# A minibinder against a QdtA cupin domain protein

Target, a sugar 3,4-ketoisomerase QdtA cupin domain-containing protein from the FCB group: MKRSLLSDCTIIELPKVHFKAGNMSVADGIKELPFRVSRAFWIYDIPAGESRGAHAHRECHQFIIAGSGSFEVEADDGREKKTFYLNRPFYGLHIPPGIWAHELNFSAGAICIVLTSHPYDEAEYIKSYDEYLRFNHSDGHR

Starting binder, 89 residues: SDEEVDKIVEFFLEKAKSLLKQEVKEGDDKLNKAILYIVMAVSLKAQFKVPFTKEDIELLKQAEELLKKINKGVADGLKDVIEIIEKYN

Predicted starting complex, target first:
Amino acid sequence: MKRSLLSDCTIIELPKVHFKAGNMSVADGIKELPFRVSRAFWIYDIPAGESRGAHAHRECHQFIIAGSGSFEVEADDGREKKTFYLNRPFYGLHIPPGIWAHELNFSAGAICIVLTSHPYDEAEYIKSYDEYLRFNHSDGHR
Amino acid sequence: SDEEVDKIVEFFLEKAKSLLKQEVKEGDDKLNKAILYIVMAVSLKAQFKVPFTKEDIELLKQAEELLKKINKGVADGLKDVIEIIEKYN
């Protein structure tokens, strides 16, 4: 099984819209996601100061978009951390499997949209950071 | 403007519906593209605080019906967001 690195987390831009002489066009089309979407869900009504996530997935890919407002995603591959800022609907963040991540610093009324490659499966989540580190090492990551 | 957002959203939702009506084969990108058009449409209205029109809601419901035949996990997600829109719009 290929282990994901922090550098495998990527920003994928969504197309912009142009108006010309009363016509409307979509620039550059929609880029392919690196996985086939199997589930979509929306996270909303997030109390101020709360965080969401704080888990990793064994095989599931995620594409995370700020549907409204803004928030941050802190990604962690067991060695390094990086914070991504999601504040526009024109791009999203791909989080591959084996990356520990959580969403934080939600603005008032923020909506987080998540597209995933797999249906919901509780056994597929790694909810303990200690377990995540063991998972990360047990796959021969190094 | 609100009128410009309305036009963009209608374009995105019609595009999504058009893609979902085509023969969607396992492994092609039409499903992913349709989902992304829906996400962009909903997100534009939410980010710019523009109310969803009756036409938007009808197009979203049509997309949900098409998705039920293709991908239940996405269809269920869209059903949930339509219920939220109808409640809080």

The site spanned several strands of the target and their neighbouring loops. Binder helix 2 lay across a hydrophobic stretch including target Leu14, Ile30, Phe63, Ile113 and Leu115, and reached the turn around Gly67. Helix 1 covered target Val17 to Val26, and helix 4 ran from target Ser38 to Tyr44.

Structures and outcomes were computed, not measured, so anything said about binding is a prediction from a modelled interface. Each step made one or two substitutions in the parent, the best design up to that point, and was compared with it.

## Helix 2 and its flanks

Step 1 was L36T. Binder Leu36 had sat among target Leu14, Ile30, Leu33 and Phe63. The modelled interface deteriorated sharply, and the binder could not be placed reliably. Threonine is shorter, more polar and less suited to a helix, and probably left this greasy pocket underfilled.

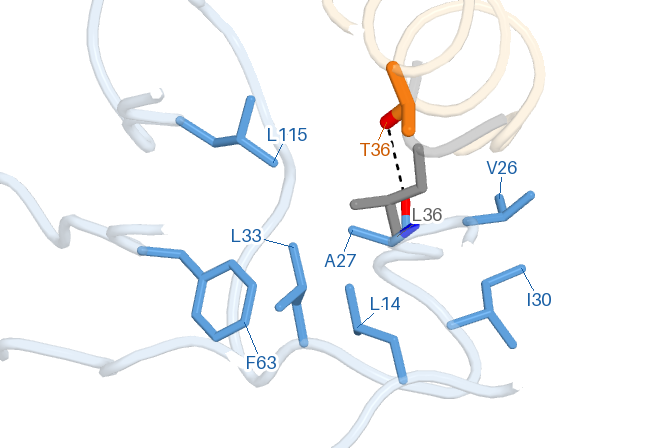
L36T on the parent's pose near target Leu14, Ile30, Leu33 and Phe63, with the old side chain gray, the new one orange and target residues blue. Here and below, any dashes link polar atoms that lie close in one sampled model; only those that persist from model to model count as bonds in the text.

In step 2, K33R replaced a helix 2 lysine that had rested against target Ile30. A large deterioration of the modelled interface followed. Arg33 formed a salt bridge with target Asp28, but the binder shifted, and its Met40, Leu44 and Gln47 lost contact with target Pro15, Phe90 and Gly67, respectively. The ion pair may have come at the expense of packing farther along the helix.

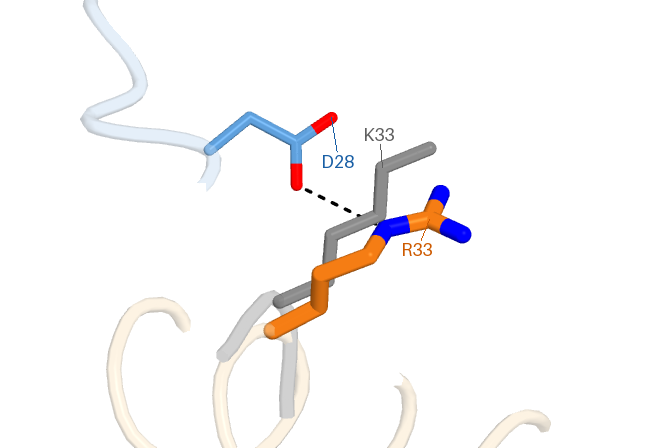
K33R and target Asp28, with the old binder laid onto the new pose.

Step 3 combined V42I and S43T. Binder Val42 had only grazed target Trp42, while Ser43 lay against target Gly67 and Pro89. The modelled interface deteriorated badly, leaving no dependable pose. Each substitution added a methyl group, and crowding at the Gly67 turn was one plausible cause, though the two effects could not be separated.

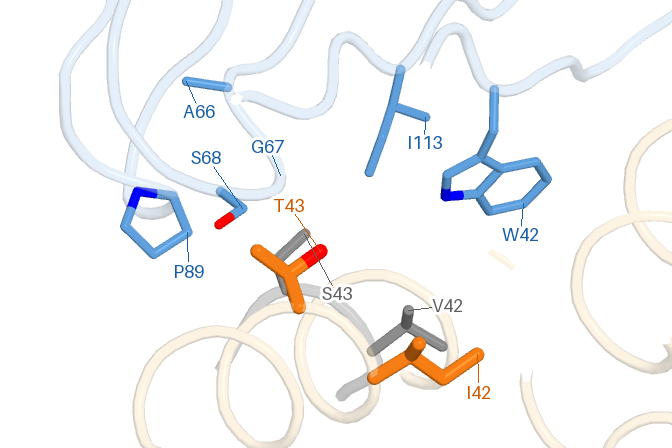
V42I and S43T on the parent's pose, near target Trp42, Gly67 and Pro89.

Step 4 paired D29N with V81E. Binder Asp29, in the loop before helix 2, had touched the like-charged target Glu32, and Val81 on helix 4 had leaned on target Trp42. The modelled interface deteriorated greatly, with no credible placement. A carboxylate against the tryptophan ring could have cost more than removing the repulsion gained, but neither substitution was made alone here.

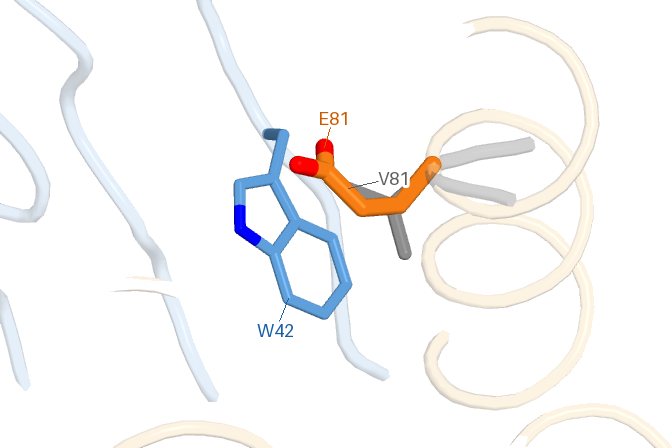
V81E on the parent's pose, beside target Trp42.

I8V and K33S made up step 5. Binder Ile8 on helix 1 had covered target Val17, Phe19 and Met24, and Lys33 had touched target Ile30. The modelled interface held about level, and the parent was kept. Val8 retained Val17 and Met24 but lost Phe19, and Ser33 hardly reached Ile30. Binder Asp29 and Leu31 picked up target Arg36, perhaps offsetting the lost packing.

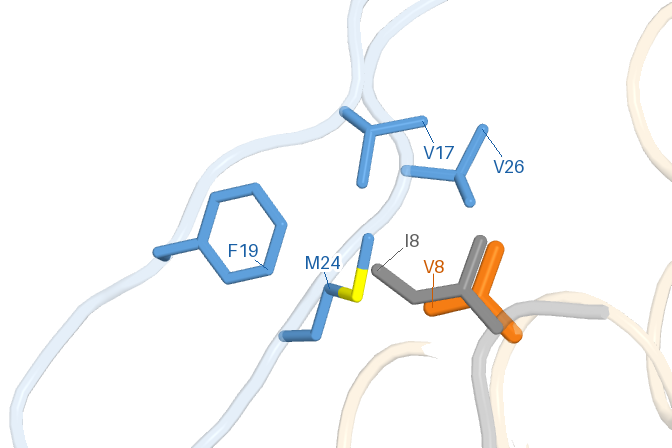
I8V with target Val17, Phe19, Met24 and Val26.

## The start of helix 2

Step 6 introduced N32Y. Binder Asn32 had hydrogen-bonded to the backbone of target Phe35 and Val37 and had nestled against Val37. The modelled interface deteriorated steeply, and no trustworthy pose emerged. A compact amide can both donate and accept hydrogen bonds along an exposed backbone, an arrangement the bulky tyrosine probably could not reproduce.

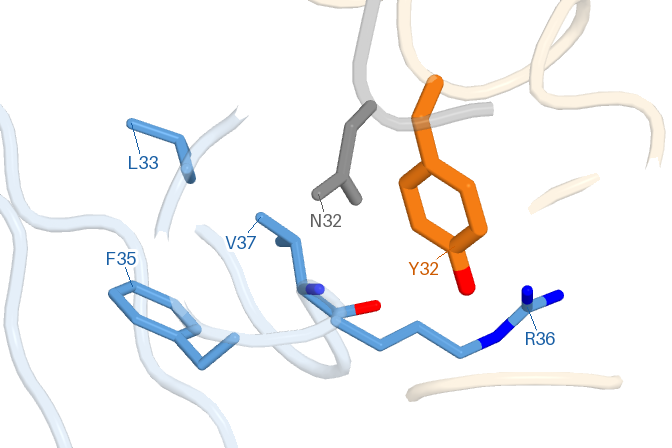
N32Y on the parent's pose, beside target Phe35, Arg36 and Val37.

Step 7, K33V, again changed the binder lysine lying on target Ile30. There was a severe deterioration in the modelled interface, and the binder's position became uncertain. Branching close to the helix backbone may have been awkward, but contacts alone did not explain why serine had been tolerated here, alongside I8V, when valine and arginine were not.

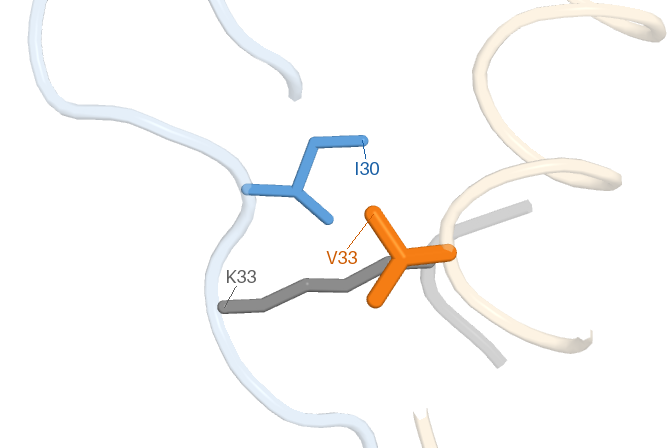
K33V on the parent's pose, next to target Ile30.

Step 8 joined E26D to K33R. Binder Glu26 on helix 1 had made no persistent target contact, and Lys33 had touched target Ile30. The modelled interface deteriorated heavily, with no reliable pose. K33R alone had already caused a large setback, so the result said little about Asp26.

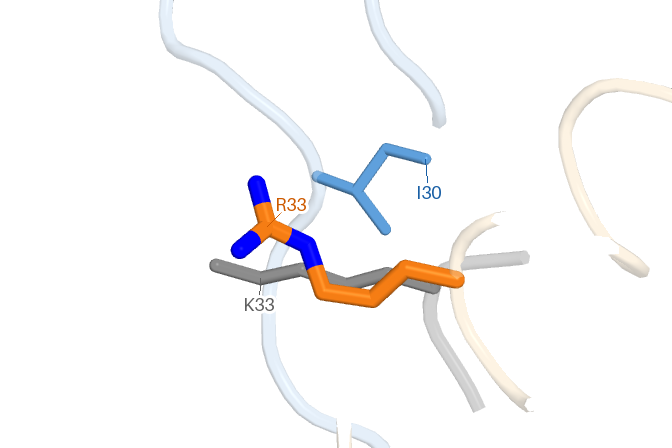
K33R on the parent's pose, next to target Ile30.

## The outer edges of the site

Step 9 brought in Q47R and Y88R. Binder Gln47 on helix 2 had hydrogen-bonded to the backbone of target Ala66 and Gly69 and touched Gly67, Ser68 and Pro89. Binder Tyr88 on helix 4 had just brushed target Asp45. The modelled interface improved, and this design became the parent.

Arg47 hydrogen-bonded to the backbone of target Asn87 and stayed on Pro89, despite the nearby positive charge of target Arg88. The binder's own Arg88 formed a salt bridge with target Asp45. Both long side chains seemed to suit polar partners at the rim, although this step could not divide the credit.

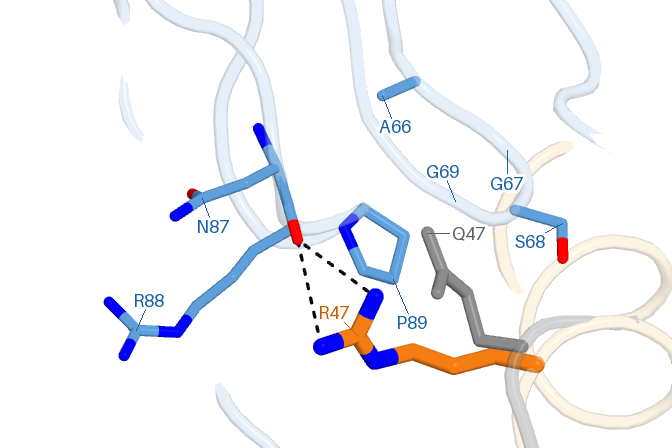
Q47R among target Ala66 to Gly69 and Asn87 to Pro89.

Step 10 reversed a charge on helix 1 with E4K. In the new parent, binder Glu4 had hydrogen-bonded to the backbone of target Asn23 and touched Met24. The modelled interface improved, and Lys4 was carried forward with both arginines. Lys4 itself only skimmed target Phe19, so its contacts did not explain the gain. A small resettling may have helped, since binder Ile8 gained target Phe19, Phe11 gained Met24 and Asp29 paired with Arg36, although some other packing was lost.

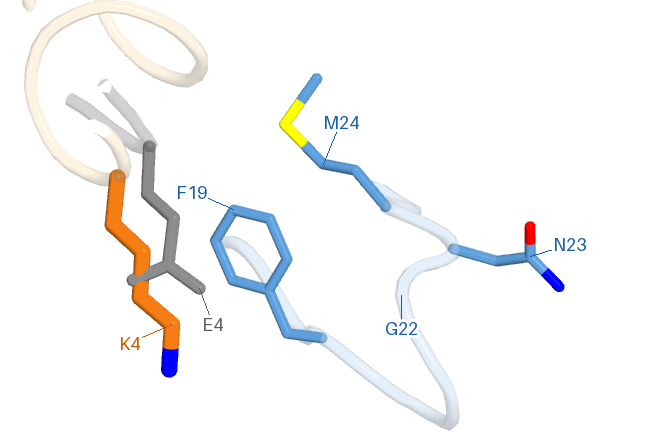
E4K near target Phe19, Gly22, Asn23 and Met24.

## The hydrophobic face and its border

Step 11 combined F11V and L36Y. Binder Phe11 on helix 1 had covered target Met24 and Val26, and Leu36 had sat against target Leu14, Leu33 and Phe63. The modelled interface deteriorated by a wide margin. Val11 kept only Met24, while Tyr36 touched Leu14, Pro15 and Ile30 and no longer met Leu33 or Phe63. The valine was perhaps too short and the tyrosine too large for its pocket, and either could have been responsible.

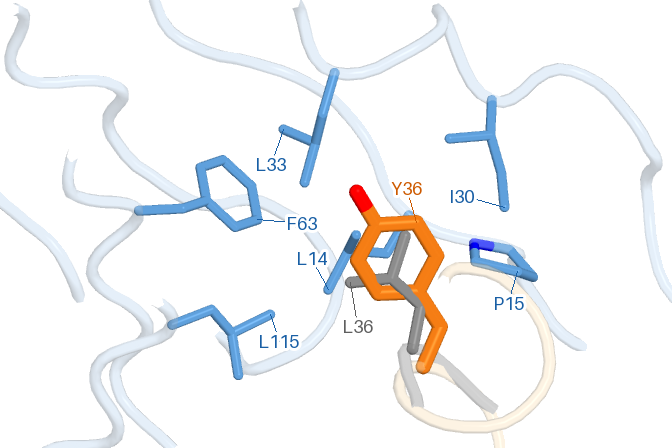
L36Y among target Leu14, Pro15, Ile30, Leu33 and Phe63.

S43D and G73F came together in step 12. Binder Ser43 had lain against target Gly67 and Pro89, and Gly73 on helix 4 had made glancing contact with target Ser38, Arg39 and Ala40. The modelled interface deteriorated drastically, and no convincing pose was found. A charge pressed against the turn, or a large ring where there had been no side chain, might each have prevented a close approach.

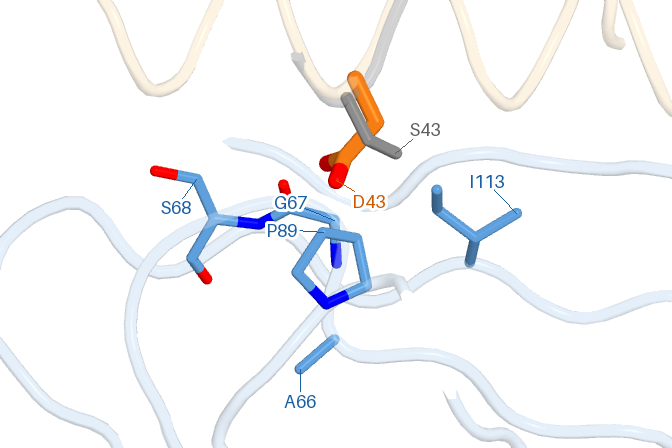
S43D on the parent's pose, near target Gly67, Ser68 and Pro89.

Step 13 was V74I, at a helix 4 valine that had rested on target Val37, Ser38 and Arg39. The modelled interface was essentially unchanged, and the parent stayed. Ile74 touched the same residues, suggesting room for an extra methyl group but little to gain from it.

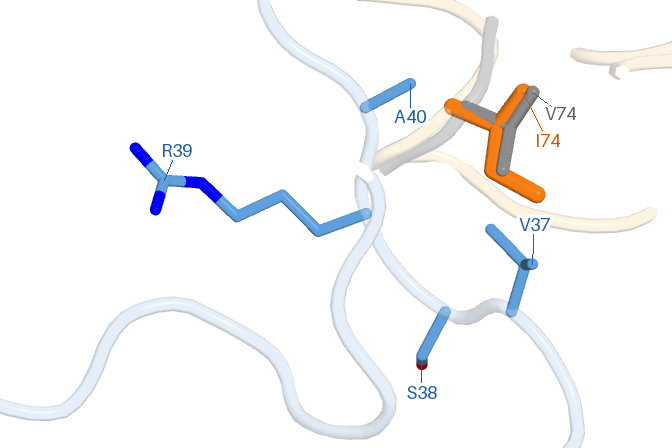
V74I along target Val37, Ser38, Arg39 and Ala40.

Step 14 made F11Y and L36Y, where binder Phe11 had covered target Met24 and Val26 and Leu36 had met target Leu14, Leu33 and Phe63. Here the modelled interface deteriorated sharply, without a dependable pose. Keeping a ring at position 11 did not rescue Tyr36. That cast suspicion on the substitution shared with step 11, although Tyr11 also brought a hydroxyl to a nonpolar patch.

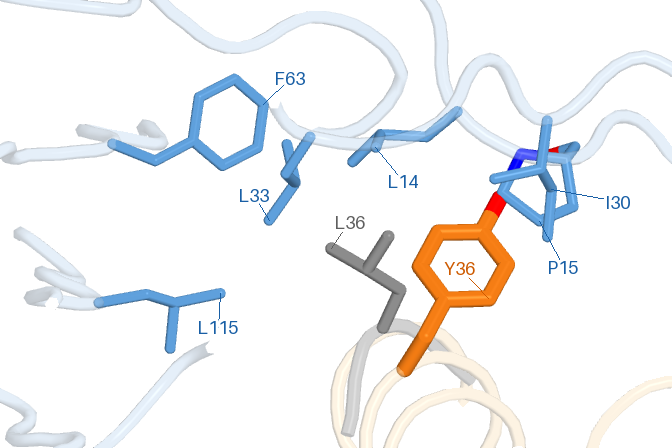
L36Y on the parent's pose, among target Leu14, Leu33, Phe63 and Leu115.

## Loops and rim contacts

Step 15 made D29N by itself. In this parent, binder Asp29 had formed a salt bridge with target Arg36. No appreciable change appeared in the modelled interface, and the substitution was not kept. Asn29 hydrogen-bonded to the same arginine, so a neutral polar contact seemed sufficient. This made V81E the likelier cause in step 4, though the parents differed.

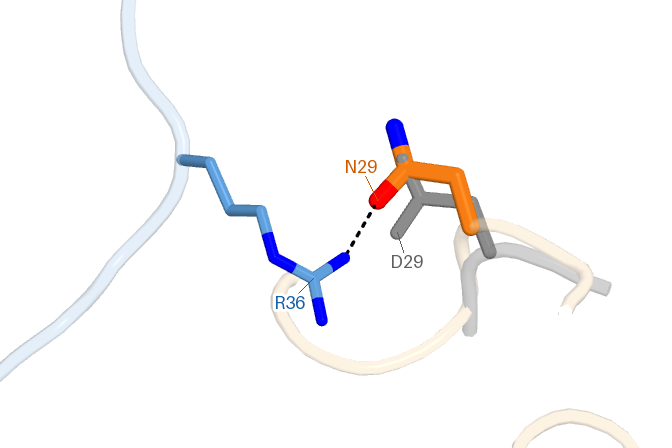
D29N beside target Arg36.

Step 16 placed L44H and A46Y on helix 2. Binder Leu44 had no lasting target contact in this parent, and Ala46 had only lightly touched target Ser68 and Ile111. The modelled interface neither improved nor deteriorated noticeably, so the parent stood. His44 met target Phe90, while Tyr46 packed against target Tyr44 and Ile111 and hydrogen-bonded to Tyr44. Binder Ser43 lost target Pro89, which may have offset these additions.

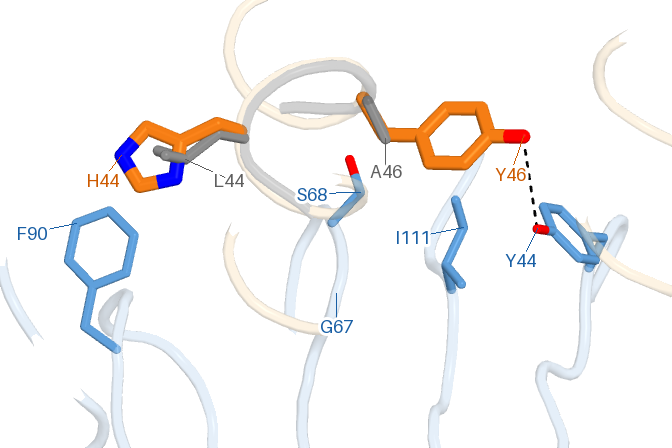
L44H and A46Y with target Tyr44, Ser68, Phe90 and Ile111.

In step 17, N71D changed a binder loop residue that had touched target Ser38. The modelled interface deteriorated. Asp71 still touched Ser38 but made no salt bridge with the nearby target Arg36 or Arg39. Partly shielding an unpaired charge from water may have been the cost.

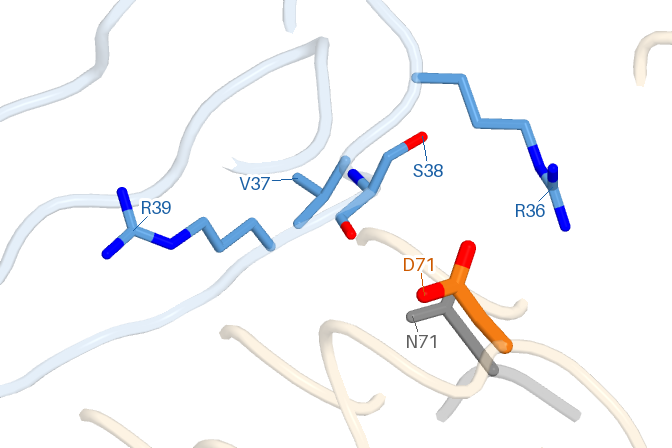
N71D near target Arg36, Val37, Ser38 and Arg39.

Step 18, R47Q, restored the starting residue. Binder Arg47 had hydrogen-bonded to the backbone of target Gly69 and Asn87 and lain against target Arg88 and Pro89. The reversal made the modelled interface deteriorate. Gln47 kept the Gly69 bond and touched Gly67, Ser68 and Pro89, but lost Asn87. Because binder Arg88 remained, this isolated a benefit of Arg47, probably its reach across both target loops.

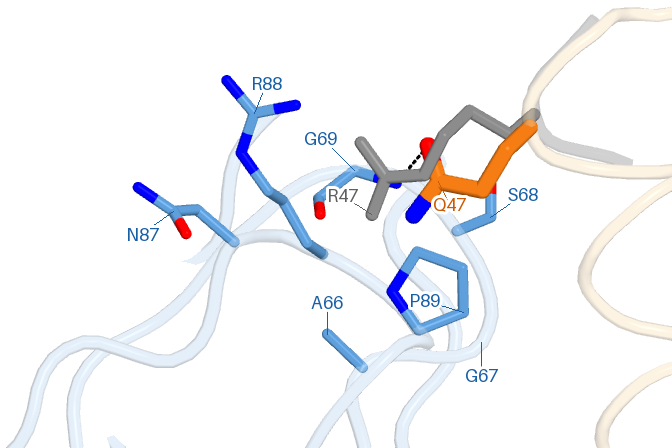
R47Q among target Gly67, Ser68, Gly69, Asn87 and Pro89.

## The middle of helix 2

Step 19 was V39H. Binder Val39 had been tucked against target Trp42 and Ile113. The modelled interface deteriorated greatly, and the binder had no well-defined placement. A larger, polar ring probably fitted poorly against this hydrophobic strand surface.

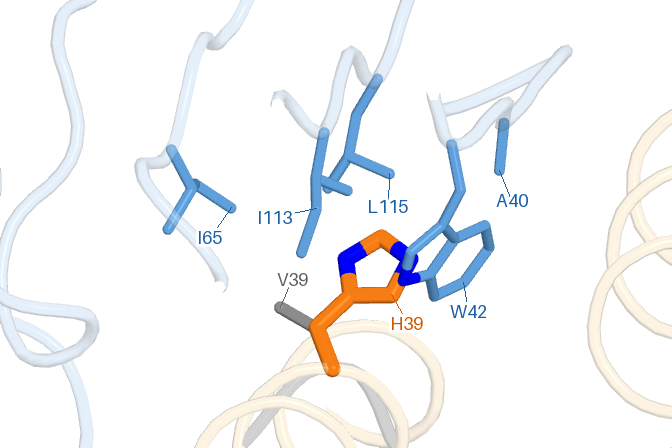
V39H on the parent's pose, near target Trp42, Ile65, Ile113 and Leu115.

## The resulting design

The best design came from step 10 and carried E4K, Q47R and Y88R. Its modelled interface was much improved over the start and was predicted with confidence.

Its sequence: SDEKVDKIVEFFLEKAKSLLKQEVKEGDDKLNKAILYIVMAVSLKARFKVPFTKEDIELLKQAEELLKKINKGVADGLKDVIEIIEKRN

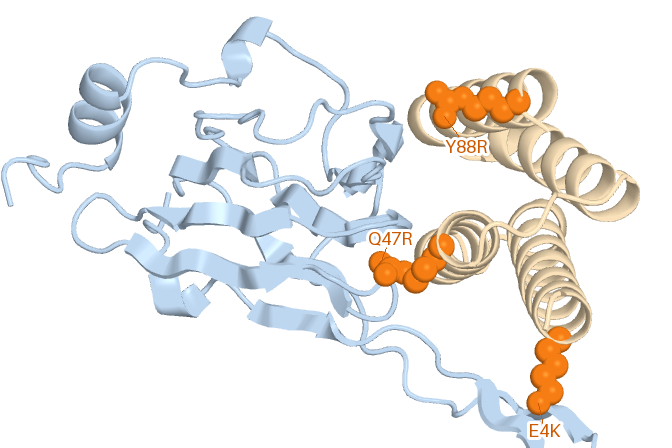
The whole final complex, with the target pale blue, the binder pale orange and side chains that differ from the start as orange spheres.

## What the target wants

The predictions favored a closely fitted aliphatic centre, with binder Leu36 against target Leu14, Leu33 and Phe63, and Val39 against Trp42 and Ile113. Binder Asn32 supplied a compact amide for the backbone of target Phe35 and Val37. On the flanks, binder Ile8, Phe11 and Phe12 covered the target's Val17 to Val26 patch and Val81 covered Trp42, though none was varied alone. Small, uncharged Ser43 appeared to suit the target's Gly67 turn, on evidence from paired substitutions only.

At the rim, the predictions favored Arg47 for reaching the backbone of target Gly69 and Asn87, and lysine over glutamate at binder position 4. Binder Arg88 paired with target Asp45, but its separate contribution was unknown. Binder positions 29, 44, 46 and 74 accepted the changes of steps 13, 15 and 16 without gain.

The predictions argued against polar or bulky residues at binder positions 36 and 39, tyrosine at 32, arginine or valine at 33, and aspartate at 71. Designs with an acid at 43 or 81 also fared poorly, each alongside a second substitution. New contacts at the edge were worth having, in these models, only when the central helix stayed seated.